Designing a minibinder against a bacterial GDP-mannose pyrophosphatase

How can a helical protein grip a surface that water already serves well? This site on a bacterial GDP-mannose pyrophosphatase is largely an acidic loop and neighbouring strands, with scattered nonpolar side chains. A binder must cover those while replacing the hydrogen bonds that polar groups lose on burial. Every structure and binding outcome here comes from computation, and none from an assay.

Target sequence: MKKETIYSGKTVTLAREETILPSGVRYTQEIIHHPGGACVLPIFDNGDVLLLRQYRYAAGGYIWEAPAGKLDVAGENPAQCASRELIEEAGYRASNIEHLITILTAPGFCDERLHLFKGSGLTPEKQDVEENEVIEVHRFARAEISKMLASKEILDAKTLITLKLCGY

Starting binder: GGSLSSEEIEEALEDYEEQILHQQLRLEYLERIYRKAEAKGNEEGMERVKALIEVEEEMLEELEEEKEELEEQ

Predicted complex (target, then binder):
Amino acid sequence: MKKETIYSGKTVTLAREETILPSGVRYTQEIIHHPGGACVLPIFDNGDVLLLRQYRYAAGGYIWEAPAGKLDVAGENPAQCASRELIEEAGYRASNIEHLITILTAPGFCDERLHLFKGSGLTPEKQDVEENEVIEVHRFARAEISKMLASKEILDAKTLITLKLCGY
Amino acid sequence: GGSLSSEEIEEALEDYEEQILHQQLRLEYLERIYRKAEAKGNEEGMERVKALIEVEEEMLEELEEEKEELEEQ
């Protein structure tokens, strides 16, 4: 079956891939290949949560997100990726990283898998990565998270799922 | 007494100390990012980082005030 790369960029590859569906029908799937990622919800002992206020072009502005990053470092498993991204984006080290679920973010056209984690045992850590754009780091009490959820201020799927799986 | 035990107050003070350390480390990091933007002549980047530094300095001040209020209990 034919596979045709249409565009290959820094993060994604757009392709047309021929397949035979379970029905027996010949089909050409437009697909975006993505390396996948890891996300970690940092939870303090008192139940406070740390979120990033991050600009996303595709979202049309700033959104609230749990720290996350791509699986693009050789030899790094998803838990290690989550731990590294937490330090790099938020300046915290987590002594415990617990896998919650791996989700399919847009399976109708993208093969991205996103590994969701809970991070606990948080201690401050130096941030060493130099970025062209810095990220706002915010700590919220449980009651504040409840208000943000009720007012629908959090729209990012991985952040919503991870918050709910952690009891918010 | 109050609504918090001696142990609860001590735990809260330790948490404030960690939050203050985190803000201090963040401000040091943001200062380095500002200097890198300055070295590249990136005025838009400098302006954005400076705005964030001001916000995070206010966060630090608030944490210090909250910790002082708790110490006075």
């Amino acid at each position: 079956m034919k596979k045709e790369t249409i565009y290959s960029g820094k993060t994604v590859t757009l392709a047309r891939e021929e397949t035979i569906l379970p029905s027996g029908v010949r089909y050409t799937q437009e697909i975006i290949h993505h390396p996948g990622g890891a996300c970690v919800l940092p939870i303090f002992d008192n139940g406070d949560v740390l979120l990033l206020r991050q600009y996303r072009y595709a979202a049309g502005g700033y959104i609230w997100e749990a720290p996350a990053g791509k699986l693009d470092v050789a030899g790094e498993n998803p838990a290690q990726c989550a731990s590294r991204e937490l330090i790099e984006e938020a300046g915290y080290r987590a002594s415990n990283i617990e896998h919650l679920i791996t989700i399919l973010t847009a399976p109708g056209f993208c093969d991205e898998r996103l590994h969701l984690f809970k991070g606990s045992g948080l201690t401050p850590e130096k941030q060493d990565v130099e970025e062209n754009e810095v990220i706002e780091v915010h700590r919220f009490a449980r009651a504040e998270i409840s208000k943000m959820l009720a007012s629908k201020e959090i729209l990012d799927a991985k952040t919503l799922i991870t918050l709910k799986l952690c009891g918010y | 007494g109050g609504s918090l035990s001696s142990e609860e107050i001590e735990e809260a003070l330790e948490d404030y100390e960690e939050q203050i350390l985190h803000q201090q480390l963040r401000l040091e990091y943001l200062e380095r990012i500002y200097r890198k933007a300055e070295a590249k002549g990136n005025e838009e980047g400098m302006e954005r980082v400076k705005a964030l530094i001001e916000v995070e300095e206010e966060m630090l001040e608030e944490l210090e005030e909250e910790k002082e209020e708790l110490e006075e209990q």

The binder's first helix runs from target P124 along the loop, and its second lies by target E133 to E136. Each variant is compared with the parent, the best design so far. Residues belong to the binder unless marked as the target's.

1. What does L25→E + Y29→S + V49→E do? Result: The variant is predicted to bind far worse, with no reliable pose. In the parent, L25 covers target P124, E125 and K126, while Y29 hydrogen-bonds to target V129's backbone. Losing this cover and adding acids near an acidic loop may both hurt.

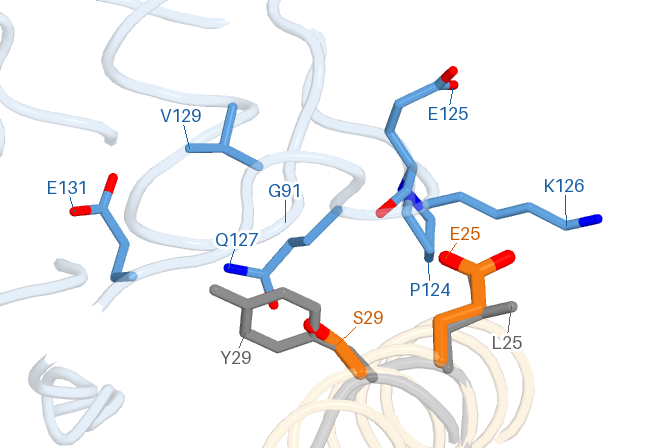
L25→E and Y29→S overlaid on the parent's pose near target P124, K126, Q127 and V129, with old side chains gray, new ones orange and target residues blue. These views use one predicted model apiece and draw its polar contacts as dashes; some don't hold up in repeat predictions, and the text doesn't count them.

2. How does E7→A + E18→D + G45→F fare? Result: It outperforms the parent in silico and replaces it. Glycine offered no lasting contact, whereas F45, in the second helix, lies against target N132, E133 and V134, though I33 loosens its hold. D18 still meets target P124, and position 7 stays uninvolved. The new cover plausibly helps, but no change is isolated.

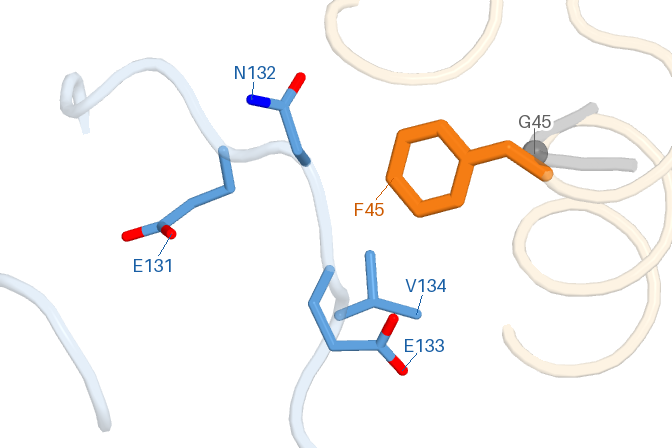
G45→F beside target N132, E133 and V134.

3. What about Q19→N + L25→K + I33→F? Result: These changes are predicted to diminish binding sharply, leaving no trustworthy pose. Q19 had rested against target R139, and I33 only brushed the loop. A charge replacing L25's nonpolar contact with target P124 is one suspect among three.

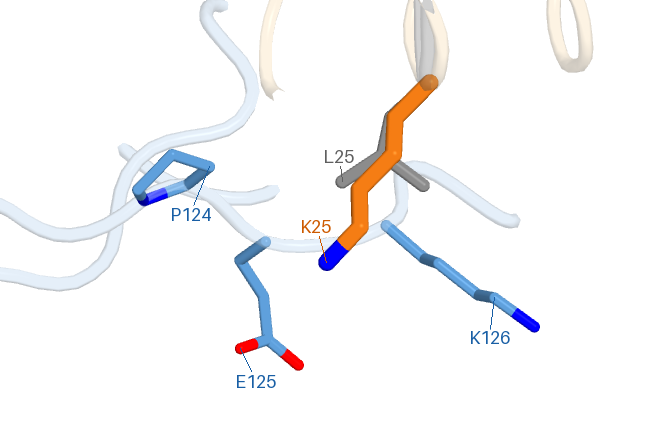
L25→K overlaid on the parent's pose near target P124, E125 and K126.

4. What does Q23→R do alone? Result: It is predicted to boost binding and is carried forward. Glutamine had no lasting partner, but arginine hydrogen-bonds to target V137's backbone, probably thanks to its longer reach. Y29 also gains contact with target D128, and M59 with target H138.

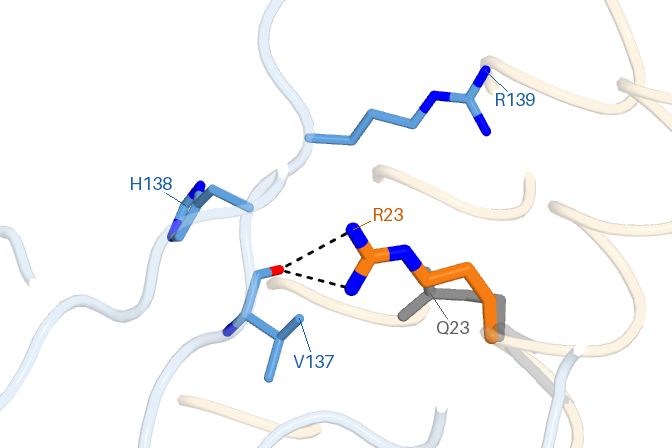
Q23→R beside target V137, H138 and R139.

5. How does R23→F + L25→M + K40→L compare? Result: It scores below the parent. Phenylalanine cannot donate R23's hydrogen bond, and H22 loses its own to target A90's backbone. M25 keeps leucine's partners, and position 40 was marginal, so the missing bonds are the likelier cause.

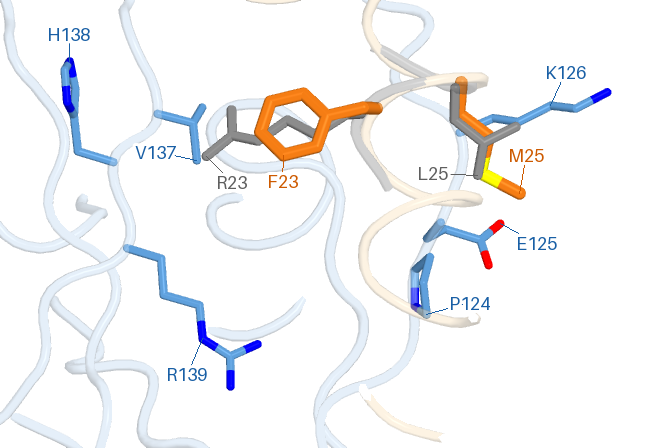
L25→M and R23→F near target P124, K126 and V137.

6. What follows from E38→K + L52→V + M59→F? Result: The set is predicted to be harmless but no better, so the parent stays. V52 still touches target V134 and E136, F59 still meets target H138, and position 38 has no partner. Smaller nonpolar cover seems sufficient at 52.

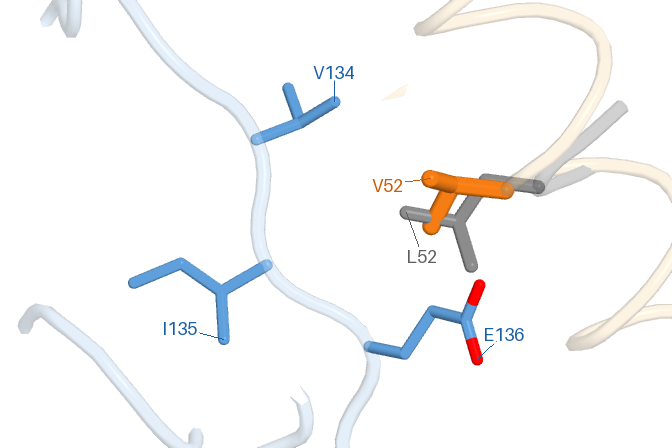
L52→V beside target V134, I135 and E136.

7. And M59→F by itself? Result: It scores level with the parent. Either side chain rests against target H138, suggesting that the ring adds little over methionine.

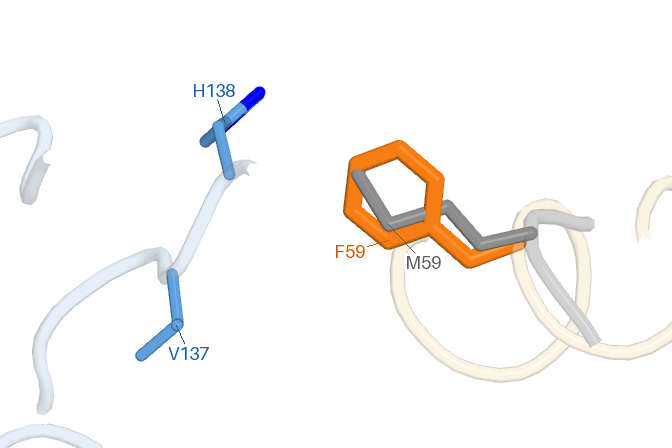
M59→F beside target V137 and H138.

8. What happens with L25→Y + K36→R + E56→L? Result: The variant underperforms badly in silico. The binder adopts another pose, with Y25 and R36 disengaged and L56 against target E144. Tyrosine may fit leucine's place poorly, though the other changes could contribute.

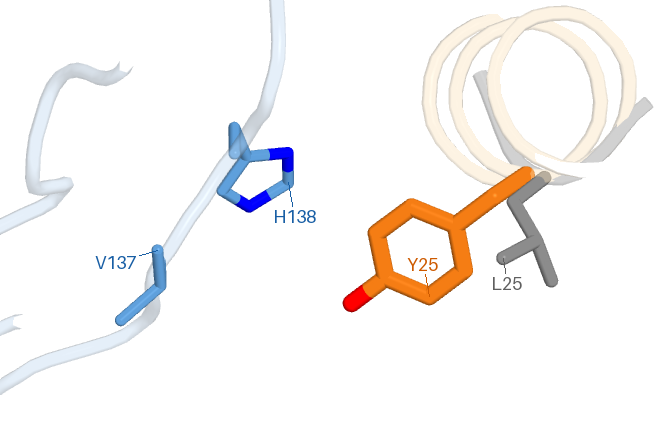
L25→Y near target V137 and H138, with the parent overlaid on the variant's pose.

9. What does K36→I do alone? Result: It is predicted to be very harmful. Lysine only grazes target E130, and isoleucine only target V129. Yet R32 loses its salt bridge to target D128, Y29 its backbone hydrogen bond, and L25 its contact with target K126. Lysine's charge may help position the acidic loop, which its slight contact would not reveal.

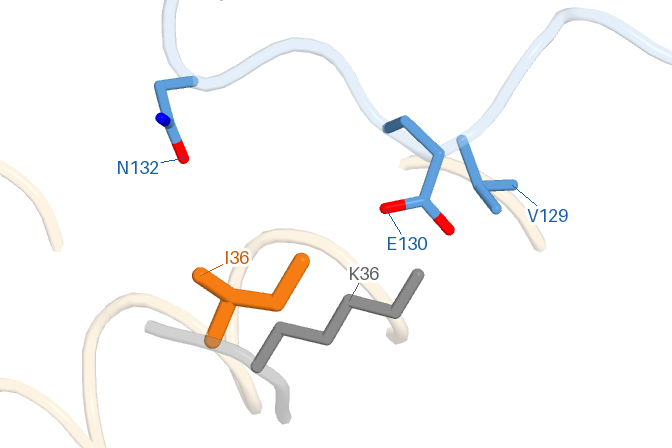
K36→I near target V129, E130 and N132.

10. How about K50→Q in the second helix? Result: Predicted binding is essentially unchanged, and the parent stays. Neither residue engages the target, which probably explains the indifference.

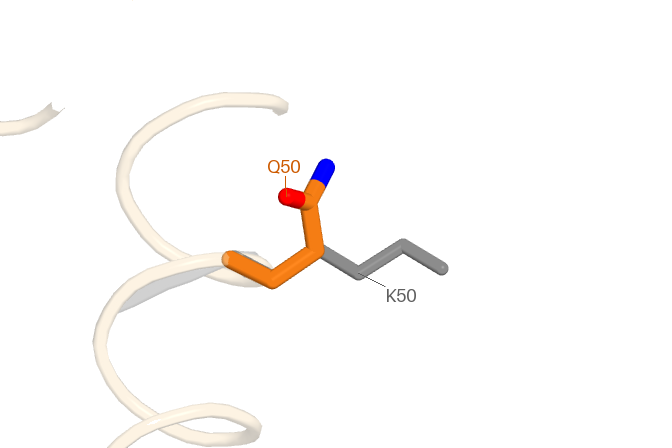
K50→Q, with no target residue near enough to draw.

11. Where does R23→F + R26→M + V49→K lead? Result: It scores far below the parent. R23's bond disappears. M26 still touches target V137 but gives up arginine's hydrogen bonds to target Q127 and the target I135 backbone. K49 gains one to target E133's backbone, apparently too little compensation.

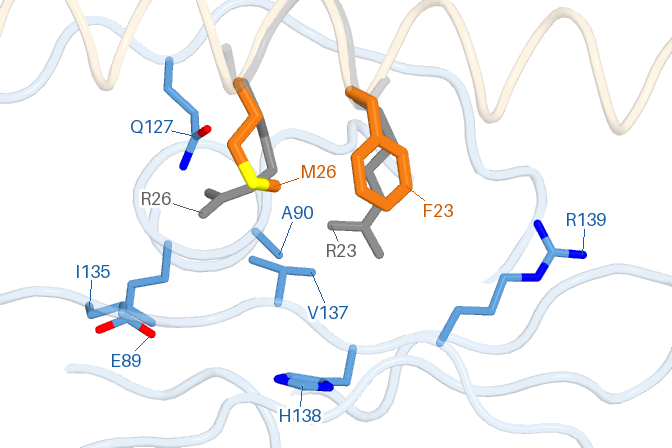
R26→M and R23→F near target Q127, I135 and V137.

12. What comes of L21→K + R32→L + L52→F? Result: The variant is predicted to bind worse. K21 and F52 keep their predecessors' partners. Leucine, however, forfeits R32's salt bridge with target D128 and hydrogen bond to target Q127's backbone, and Y29's backbone bond goes too. Weaker polar anchoring of the loop is the likeliest explanation.

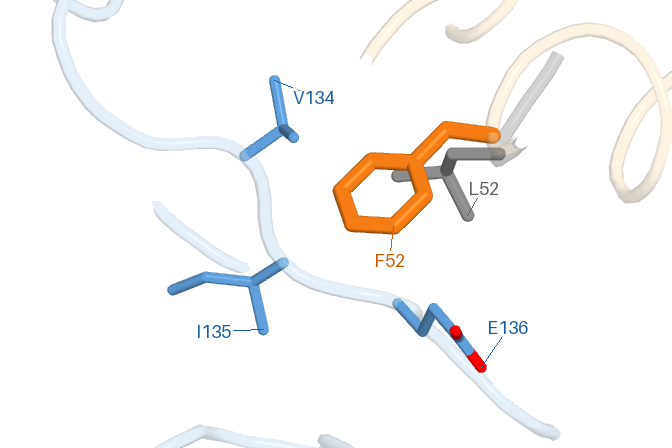
L52→F beside target V134, I135 and E136.

13. How does H22→R + L25→M + K40→P fare? Result: It underperforms severely in silico, without a dependable pose. H22 had nestled against target G91, Y92 and P124 while bonding to target A90's backbone. Arginine may not fit there, and proline may disrupt the first helix. M25 keeps its contacts in variant 5, making it a weaker suspect.

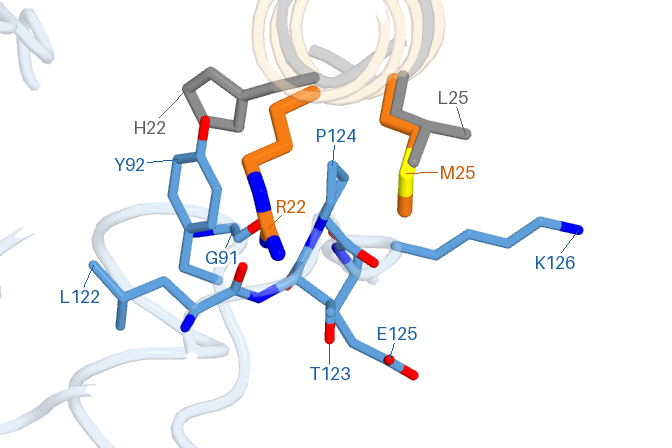
H22→R and L25→M overlaid on the parent's pose near target G91, Y92 and P124.

14. What about F45→L + L52→V + E64→Q? Result: It scores about the same as the parent, which is retained. L45 keeps only target N132 of phenylalanine's partners, V52 preserves its contacts, and position 64 has none. R48 gains a salt bridge with target E136 but nears the like-charged target R53. A ring at 45 seems dispensable in this combination.

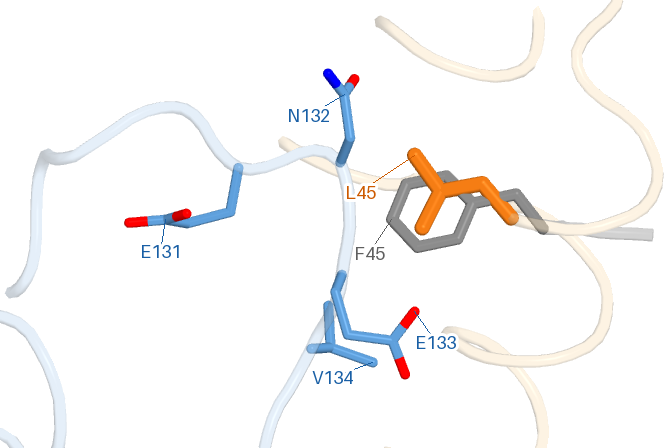
F45→L beside target N132, E133 and V134.

15. What does R26→N do alone? Result: It is predicted to diminish binding greatly. Asparagine merely brushes target Q127, losing arginine's hydrogen bonds and its contact with target V137. Y29 switches its backbone bond from target V129 to target I135. Together with variant 11, this suggests that position 26 needs both length and hydrogen-bond donors.

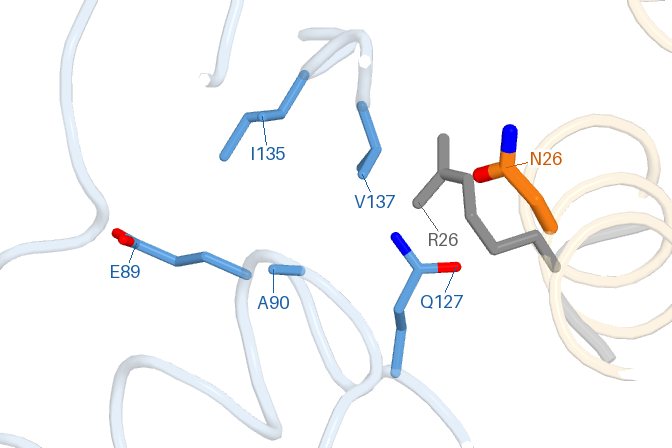
R26→N near target Q127, I135 and V137.

16. How does D15→N + L25→Y + L52→F compare? Result: It is predicted to bind much worse. Neutral N15 loses aspartate's salt bridge with target R139, and Y29 leaves target D128. Y25 and F52 keep the same partners, so any cost of their bulk is not evident from the contacts.

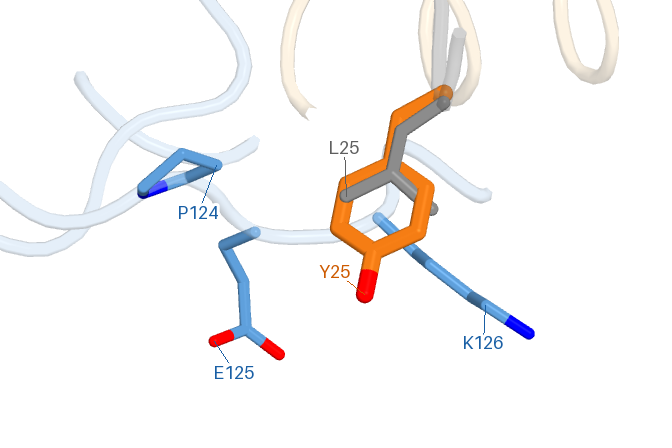
L25→Y beside target P124, E125 and K126.

17. What follows from I33→H + L52→N + E56→Y? Result: The set is predicted to be strongly harmful. H33 and Y56 gain hydrogen bonds to the backbones of target E131 and V137, respectively, but R23 loses its bond to the latter. N52 drops target E136 and sets a polar amide against target V134. The new bonds apparently do not repay these costs.

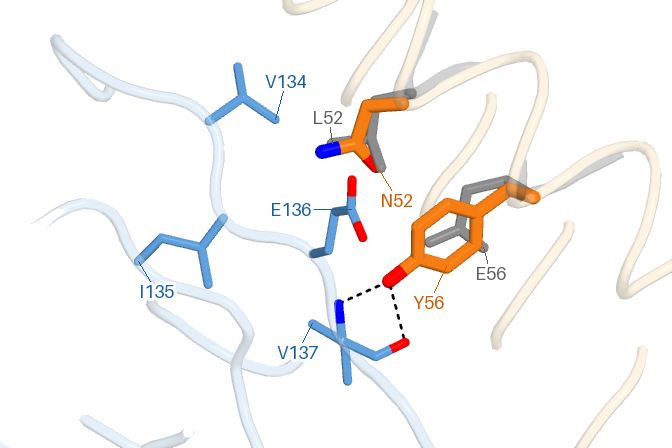
L52→N and E56→Y near target V134, E136 and V137.

18. What does D18→W do alone? Result: It scores far below the parent, and no credible pose emerges. Both glutamate and aspartate sit against target P124, so tryptophan is probably too bulky here, although the lost charge could also matter.

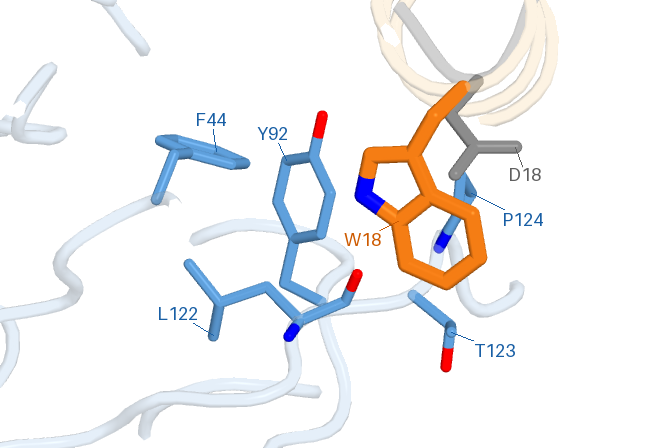
D18→W overlaid on the parent's pose near target F44, Y92 and P124.

The best design is variant 4, carrying E7→A + E18→D + Q23→R + G45→F. It is predicted to bind better than the start, with a confidently modelled interface.

Final binder: GGSLSSAEIEEALEDYEDQILHRQLRLEYLERIYRKAEAKGNEEFMERVKALIEVEEEMLEELEEEKEELEEQ

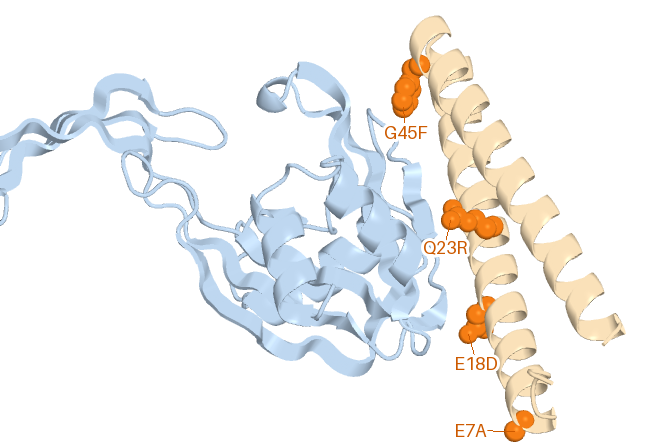
The final complex, with the target pale blue, the binder pale orange and side chains that differ from the start as orange spheres.

The predictions favor long hydrogen-bond donors facing this target's exposed backbone: R23 for target V137, and R26 for target I135 and the target Q127 side chain. Along the acidic loop, they favor keeping Y29 and the positive R32, K36 and R48, while D15 pairs with target R139. Around target P124, they favor a modest acidic residue at 18, histidine at 22 and leucine at 25, though the last two are only changed in combinations. Near target V134, they favor nonpolar cover, with phenylalanine or leucine at 45 and leucine or valine at 52. Methionine and phenylalanine both serve at 59.

The predictions argue against a large ring at 18, charged or aromatic residues at 25, shortening R26, and trading the basic side chains at the interface for nonpolar ones.